# Side-chain changes in a minibinder against a DUF4252 domain-containing protein

The target was a DUF4252 domain-containing protein. Its site spanned helices, strands and loops, and included several lysines, some polar side chains and a hydrophobic patch.

Target sequence: MKRIATIFFCFFVLSSFAQKENFKTFYQSNKDRAEVSLNIPSFFANMFISDEDTDEFGVFLKKSKNYKIMVFNNNMASVQKDFKKFARRNNLKTLVRVKDGKERVTVYFRKTKDRIKEIIVNVHDKSDEMVLLGIKTNLTMDELSAMVEASTKNGSVAVN

The starting design, a helical minibinder of 86 residues: SFPAEYRRSFRRALDSGDLEAALEEMRVMFRVMAEMYREGELDDNEEDLFDQMRIVYRADLPDEELVRGFAQALDDYEEELEEEEE

Structure prediction before any mutation:
């Protein structure tokens, strides 16, 4: 009986690891570890966007469906380790990696077919806080590239 | 799993243009989801939907905006389910 239960448990665990996960799953599993967790519906995000916003940032904001924010002020090394495993396991691609003294910012994206479905921003200050921001979106690669290019011109995003 | 009939009832009330009926169906739907959340009966997609509904519900919005916020959250949830099936 105990050996059969152990076999079922191992099979169940292996099946769980075979499934691809998006940031929603990481958020639900980790939000209780965060000092702050917010799951912002598109309704609120869209309240602040003008219909006349047609630049690269306006396109991005209009195509963003949901924002999930977690701020951690303890267990940050453990959370960062778990997030890096999640990113690797789910084949998240790195768009930008920036180091500025104490602060490290890494931007990941998930591409499905020809669409960027998810952007994840990992901000880590080694002495203070860790922030994870997940953005559900539906961008083309060209739209994402245009936003990055515009940010570089405006000095909002440091180029690797 | 959260019964789809609650979502359909809310959408019927919303489509009728009767704001008071839509508010009532919204409250019923929210109460059922809250109970299922407490009992651990929601899956990840349903829990994500409930998280977003809670933010809308607690935001002290005028009634028409409150109902629209719930409708938008349902639209996003249904779109996510469709994407996962593909």
């Amino acid at each position: 009986m105990k050996r059969i239960a152990t076999i079922f448990f191992c099979f169940f665990v292996l099946s769980s690891f075979a499934q691809k996960e998006n940031f929603k799953t990481f958020y639900q599993s980790n939000k209780d570890r965060a000092e702050v967790s917010l799951n912002i519906p598109s309704f609120f995000a869209n309240m602040f966007i003008s219909d006349e916003d047609t630049d690269e940032f306006g396109v991005f904001l209009k195509k963003s469906k949901n924002y999930k924010i977690m701020v951690f002020n303890n267990n940050m090394a453990s959370v960062q380790k778990d997030f890096k495993k999640f990113a690797r396991r789910n084949n998240l691609k790195t768009l930008v990696r920036v180091k500025d003294g104490k602060e490290r910012v890494t931007v990941y994206f998930r591409k499905t077919k020809d669409r960027i479905k998810e952007i994840i921003v990992n901000v880590h200050d080694k002495s203070d806080e860790m922030v994870l921001l997940g953005i559900k979106t539906n961008l083309t690669m060209d739209e994402l590239s245009a936003m990055v290019e515009a940010s570089t011109k405006n000095g909002s995003v440091a180029v690797n | 799993s959260f019964p789809a009939e609650y979502r359909r009832s809310f959408r019927r009330a919303l489509d009728s243009g009767d704001l008071e009926a839509a508010l009532e169906e919204m409250r019923v739907m929210f109460r059922v989801m809250a109970e299922m959340y407490r009992e651990g009966e929601l899956d990840d997609n349903e829990e994500d939907l409930f998280d977003q509904m809670r933010i809308v519900y607690r935001a002290d919005l005028p009634d028409e905006e409150l109902v629209r916020g719930f409708a938008q959250a349902l639209d996003d949830y249904e779109e996510e389910l469709e994407e996962e099936e593909e």

All structures and outcomes here came from model predictions, not from experiments. Each step changed the best binder so far, called the baseline, and was compared with it.

## The acidic edge and the start of helix 3

Step 1 combined Tyr37Phe in helix 2 with Glu79Asp and Glu84Asp in helix 4. Tyr37 had grazed target Lys31, while Glu79 and Glu84 had formed salt bridges with target Lys65 and Lys24, respectively. In the model, these changes appeared to leave the binder worse at binding, and they were dropped. Asp79 kept its bridge, but Phe37 and Asp84 had no steady partner. Shorter reach at position 84 may have contributed.

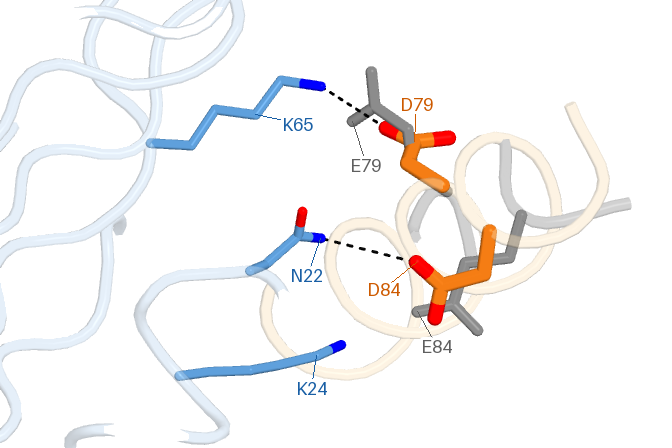
Glu84Asp and Glu79Asp near target Asn22, Lys24 and Lys65, with old side chains in gray, new ones in orange and target residues in blue. Dashes in these pictures mark polar contacts in a single prediction; only those that persist from model to model count as bonds in the text.

Step 2 made Asp44Ile in helix 3, where the aspartate had only brushed target Lys24, Thr25 and Gln28. This binder was predicted to be a far stronger hit and became the baseline. Ile44 packed against target Lys24 and Gln28, and binder Gln52 gained packing on target Asn39. Lysine and glutamine have nonpolar stems beneath their polar tips, which probably suited isoleucine better than a carboxylate.

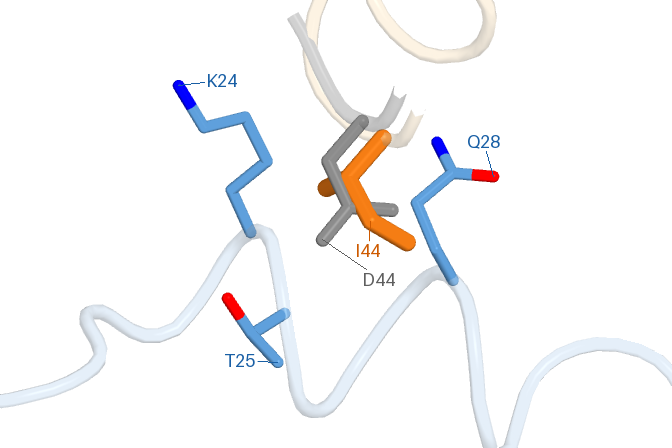
Asp44Ile beside target Lys24, Thr25 and Gln28.

## Around the target's phenylalanines

Step 3 made Gln52Tyr and Val56Ile in helix 3, with Glu65Tyr and Gly69Met in helix 4. Gln52 had rested on target Asn39 and Pro41, and Val56 on target Phe44; the other two had skimmed target Phe43. Judged against the baseline, the set conferred greatly diminished predicted binding and was discarded. The model could not place the binder reliably. Every replacement was larger, so crowding was a plausible cause.

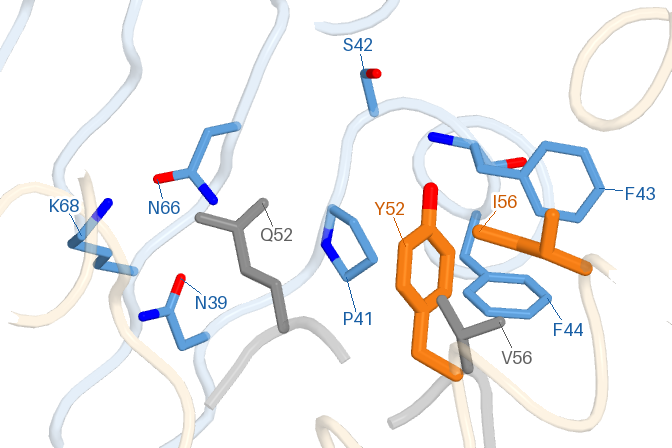
Gln52Tyr and Val56Ile, overlaid on the baseline pose, near target Asn39, Pro41 and Phe44.

Step 4 made Leu61Met in the loop between helices 3 and 4, where leucine had lain against target Phe44. The change appeared to leave the modelled binder far worse at binding, so Leu61 stayed. No dependable bound arrangement emerged. Methionine is also hydrophobic, which suggested that leucine's branched shape mattered.

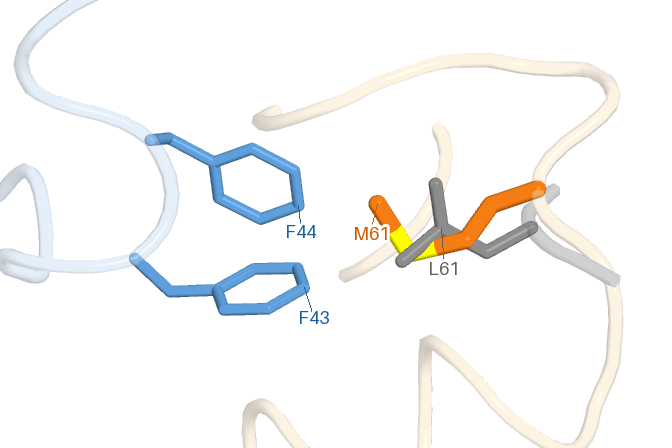
Leu61Met, overlaid on the baseline pose, beside target Phe43 and Phe44.

Step 5 made Gln72Tyr in helix 4, at a residue that had packed against target Phe43. The variant was a far weaker predicted hit than the baseline and was set aside. Tyr72 still met that ring, but binder Asp76 traded its hydrogen bond to target Ser42 for a salt bridge with target Lys136. Binder Glu83 lost its bridge to that lysine, and binder Ile55 left target Asn39. The bulkier side chain may have shifted the wider interface.

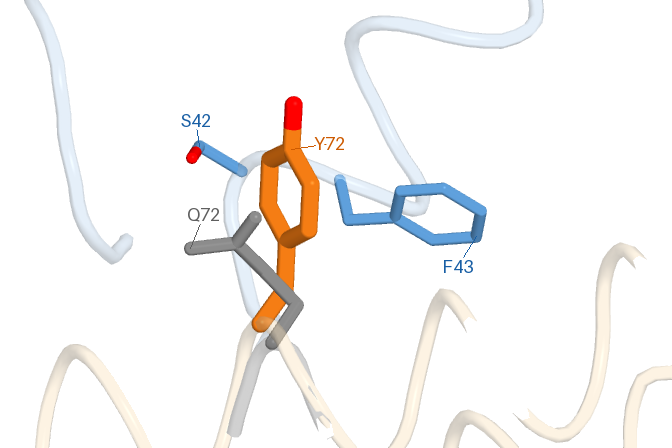
Gln72Tyr beside target Ser42 and Phe43.

## The middle of helix 3 and the end of helix 4

Step 6 combined Asp51Lys, Gln52Leu and Ile55Val in helix 3, where all three old residues had touched target Asn39. Asp51 had also hydrogen-bonded to target Gln28 and paired with target Lys31, Gln52 had met target Pro41, and Ile55 had covered target Pro41 and Phe44. Relative to the baseline, the changes conferred much poorer computed binding and were dropped. The binder's position became uncertain. Repulsion between Lys51 and target Lys31 was one possible cause, and reduced packing from valine another.

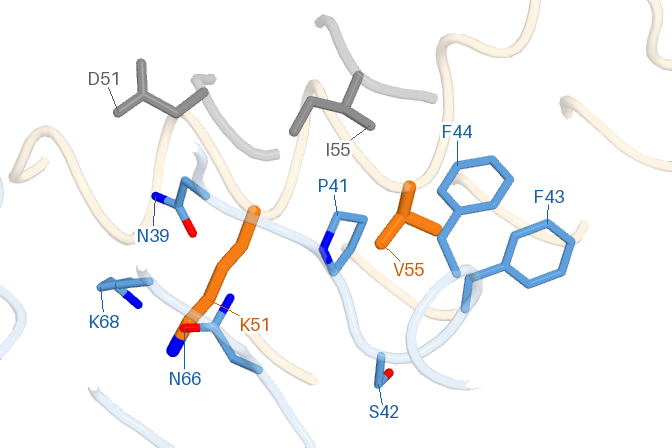
Asp51Lys and Ile55Val, overlaid on the baseline pose, near target Asn39, Pro41 and Phe44.

Step 7 made Gln52Leu and Ala59Gln in helix 3, with Glu80Asp in helix 4. Gln52 had contacted target Asn39 and Pro41, and Ala59 target Phe44; Glu80 had hydrogen-bonded to target Asn22 and bridged target Lys24 and Lys136. In the model, the binder appeared far worse at binding, and the baseline stood. With no trustworthy complex to inspect, the cause remained open. Leu52 was shared with step 6 but was never tested alone.

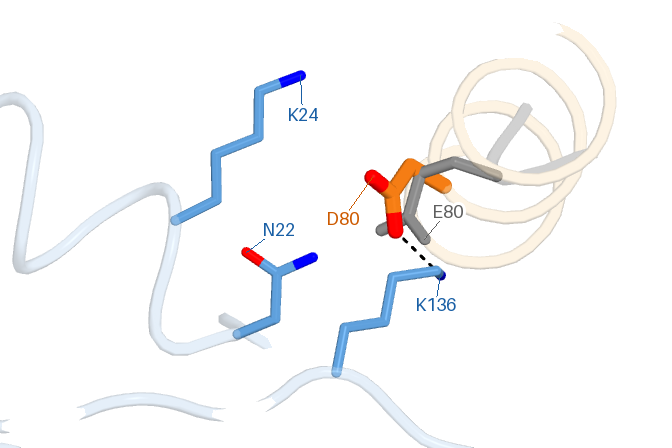
Glu80Asp near target Asn22, Lys24 and Lys136.

Step 8 made Glu47Gln, Asp51Glu and Ile55Phe in helix 3, with Glu85Ala in helix 4. Glu47 had grazed target Gln28, Asp51 had engaged target Gln28, Lys31 and Asn39, and Ile55 had sat on target Asn39, Pro41 and Phe44. Glu85 had lacked a steady partner. This binder was a stronger predicted hit than the baseline, and all four changes were carried forward.

Glu51 kept the aspartate's contacts and added a hydrogen bond to target Asn39, while Phe55 lay across target Ile40, Pro41 and Phe44. Gln47 and Ala85 made little or no contact. Binder Tyr37 gained a hydrogen bond to target Lys31, and binder Arg54 no longer held its like charge near that lysine. Longer reach and a broader hydrophobic face may both have helped, though this step could not separate them.

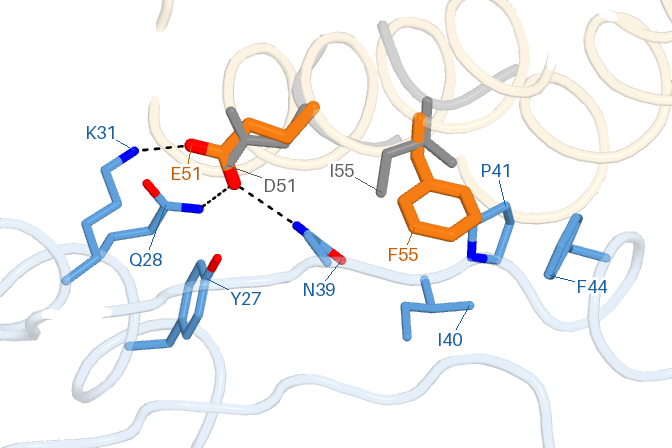
Asp51Glu and Ile55Phe among target Gln28, Lys31, Asn39, Ile40, Pro41 and Phe44.

Step 9 made Glu83Tyr in helix 4, replacing a salt-bridge partner of target Lys117. Judged against the baseline, it conferred diminished predicted binding and was not kept. Tyr83 made only faint contact with target Thr112. The lost charge pairing was the likely cost.

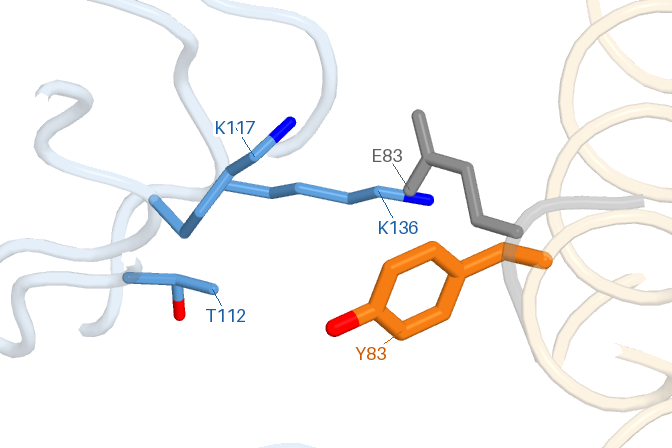
Glu83Tyr near target Thr112, Lys117 and Lys136.

Step 10 combined Gln47Leu, Glu51Leu and Glu65Asp. Gln47 had lightly touched target Gln28 and Lys31, and Glu65 target Phe43 and Met47; Glu51 had made polar bonds to target Gln28, Lys31 and Asn39. The set appeared to leave modelled binding far worse and was discarded. Leu47 packed against target Gln28, Leu51 against target Lys31 and Asn39, and Asp65 against target Phe43. The polar bonds from binder positions 51 and 37 were gone, however, and packing probably could not replace them.

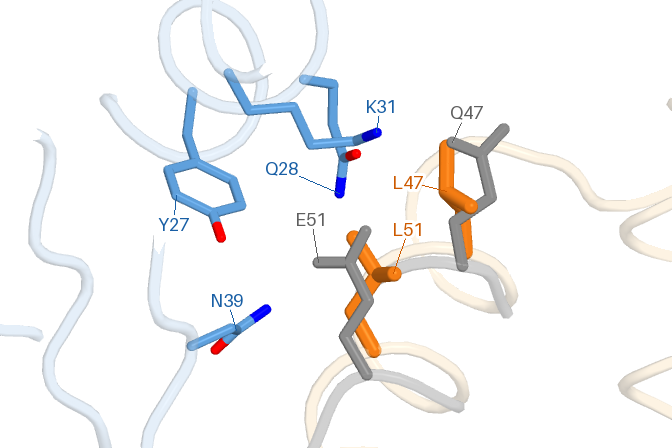
Glu51Leu and Gln47Leu near target Tyr27, Gln28, Lys31 and Asn39.

## The target's lysines

Step 11 made Asp48Arg in helix 3, with Arg68Met and Gly69Leu in helix 4. Asp48 had leaned on target Lys24, hydrogen-bonded to target Asn39 and bridged target Lys68. Binder Arg68 had packed against target Phe43, which Gly69 had scarcely reached. The variant was predicted to be a far weaker hit, and the baseline stayed. No convincing placement was found. Arginine among lysines may have been repelled, although the other changes could also have contributed.

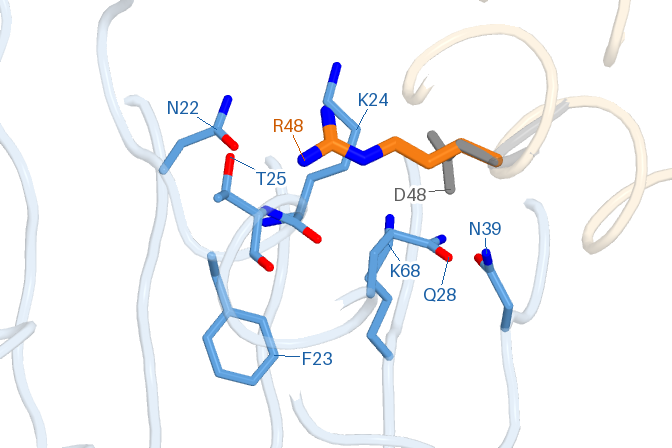
Asp48Arg, overlaid on the baseline pose, near target Lys24, Asn39 and Lys68.

Step 12 combined Glu80Asp, Glu83Phe and Glu84Asp in helix 4. Glu80 had bridged target Lys24 and Lys136, Glu83 target Lys117, and Glu84 target Lys24. Against the baseline, the changes conferred sharply reduced computed binding and were dropped. Asp80 kept its bridges, but Phe83 merely skimmed target Lys117 and Asp84 had no lasting contact. The lost pairings echoed steps 1 and 9, suggesting that charge mattered at position 83 and length at 84.

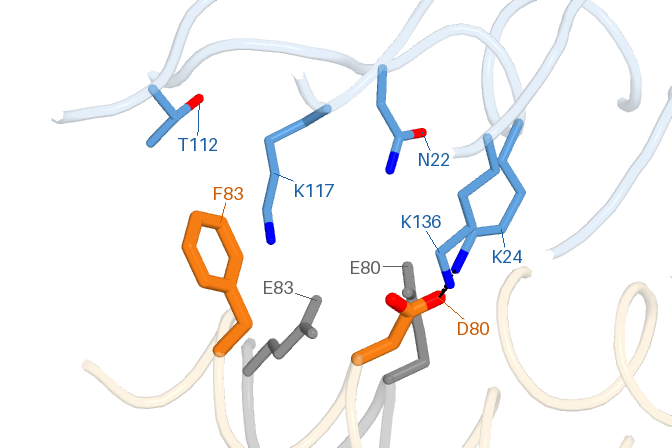
Glu80Asp and Glu83Phe near target Lys24, Lys117 and Lys136.

## The binder's loop and the target's methionine

Step 13 made Leu61Tyr in the loop, where leucine by then rested on target Met47. In the model, it appeared to leave the binder far worse at binding, and it was not kept. The complex was too uncertain to read. Either the ring's bulk or its hydroxyl could have been responsible.

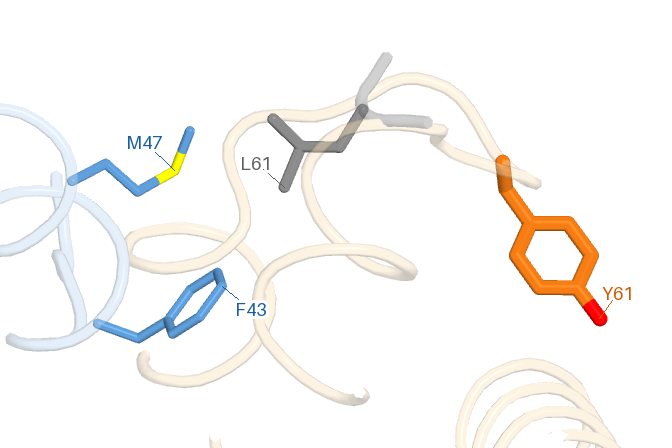
Leu61Tyr, overlaid on the baseline pose, beside target Phe43 and Met47.

Step 14 made Leu61Phe at the same contact with target Met47. This binder was a far weaker predicted hit than the baseline, so leucine remained. It too lacked a reliable placement, which argued against the hydroxyl as the sole problem. Taken together, methionine, tyrosine and phenylalanine implied a preference for leucine's size and shape, whether for meeting the target or for supporting the loop.

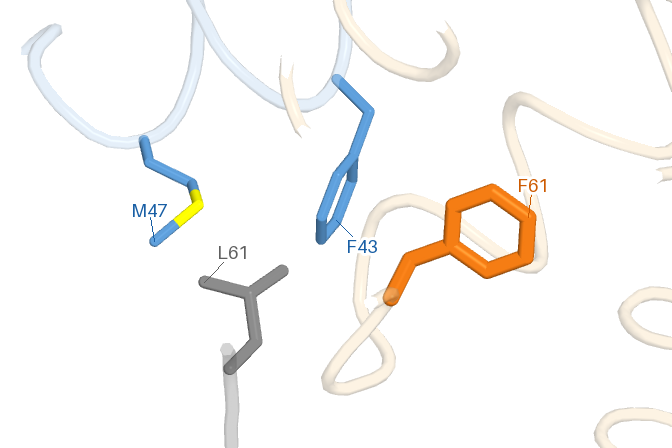
Leu61Phe, overlaid on the baseline pose, beside target Phe43 and Met47.

Step 15 made Met26Ala in helix 2, with Glu65Gln and Glu78Asp in helix 4. Glu65 had grazed target Phe43 and Met47, and the others had made no steady target contact. Judged against the baseline, the set conferred improved predicted binding, and all three changes were carried forward. The new residues touched the target no more than the old ones had, while binder Glu80 went from bridging target Lys136 to packing against it. The contacts did not explain the gain.

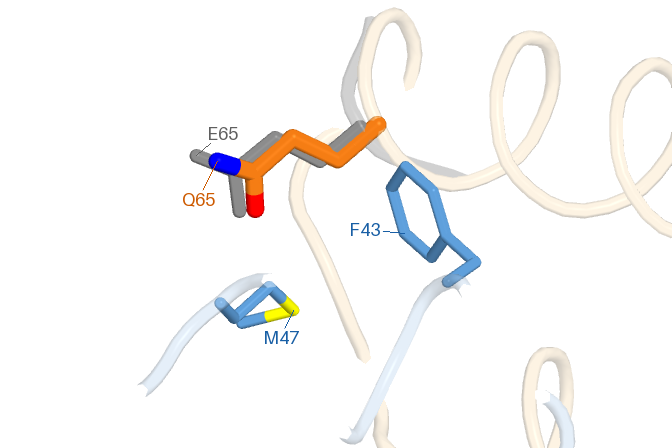
Glu65Gln beside target Phe43 and Met47.

## Helix 3 against the target strand

Step 16 made Glu51Asp, restoring the starting residue where glutamate had bonded to target Gln28, Lys31 and Asn39. The change appeared to leave the modelled binder worse at binding, so Glu51 stayed. Asp51 lost the hydrogen bond to target Asn39 but kept the other contacts. Binder Gln52 lost its hydrogen bond to target Asn66, and binder Arg54 again sat near target Lys31. This single change isolated a benefit of glutamate, probably its extra reach.

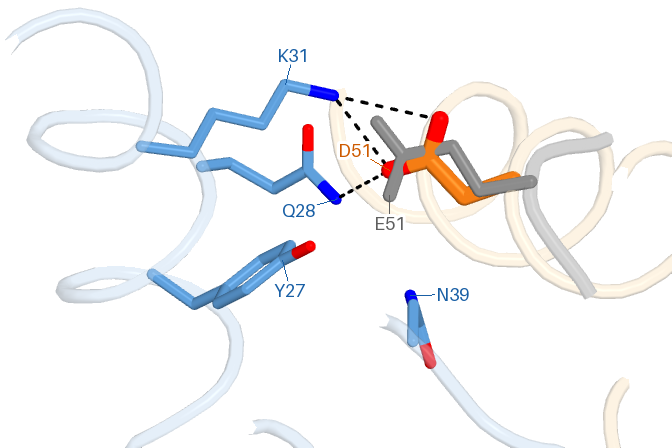
Glu51Asp near target Tyr27, Gln28, Lys31 and Asn39.

Step 17 combined Phe55Lys, Arg68Met and Glu83Gln. Phe55 had covered target Ile40, Pro41 and Phe44, Arg68 had lain against target Phe43, and Glu83 had bridged target Lys117 and Lys136. The variant was a far weaker predicted hit than the baseline and was discarded. The model settled on no clear binding geometry. A charge on the hydrophobic patch and a neutralized acid were both plausible costs, but neither was isolated.

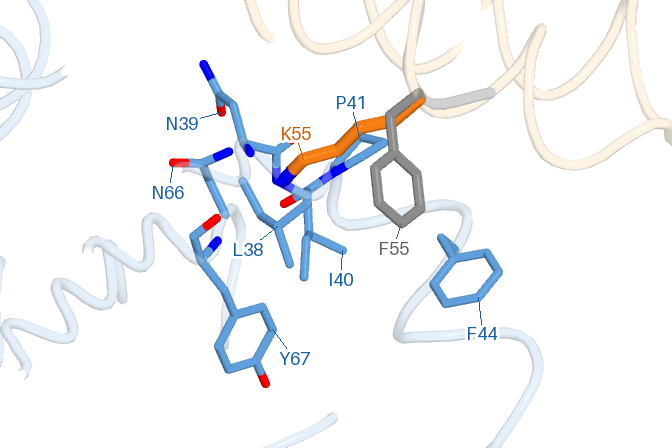
Phe55Lys, overlaid on the baseline pose, near target Ile40, Pro41 and Phe44.

## The whole interface

The best design came from step 15 and was predicted to bind far better than the start. It carried Met26Ala, Asp44Ile, Glu47Gln, Asp51Glu, Ile55Phe, Glu65Gln, Glu78Asp and Glu85Ala.

Final sequence: SFPAEYRRSFRRALDSGDLEAALEEARVMFRVMAEMYREGELDINEQDLFEQMRFVYRADLPDEQLVRGFAQALDDYDEELEEEAE

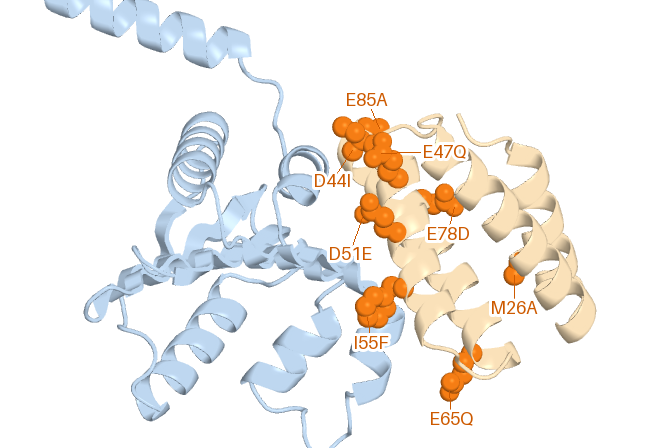
The final complex, with the target in pale blue, the binder in pale orange and side chains that differ from the start as orange spheres.

The predictions favored acids facing the target's lysines and well-fitted nonpolar surfaces beside them. Single changes gave the clearest support to isoleucine at binder position 44, against target Lys24 and Gln28; glutamate at 51, reaching target Gln28, Lys31 and Asn39; leucine at 61, on target Met47; glutamine over tyrosine at 72, on target Phe43; and glutamate at 83, paired with target Lys117 and Lys136.

Evidence for the other interface positions came from contacts and combined changes. It pointed to a large hydrophobic residue such as phenylalanine at binder position 55, aspartate at 48, glutamine at 52, arginine at 68, and glutamates at 79, 80 and 84, with binder Tyr37 and Asn45 supplying hydrogen bonds.

The predictions disfavored methionine or aromatic rings at binder position 61 and tyrosine at 72 or 83. Less directly, they argued against positive charge at 48, 51 or 55, trading the polar bonds at 51 for hydrophobic packing, and shortening the acid at 84.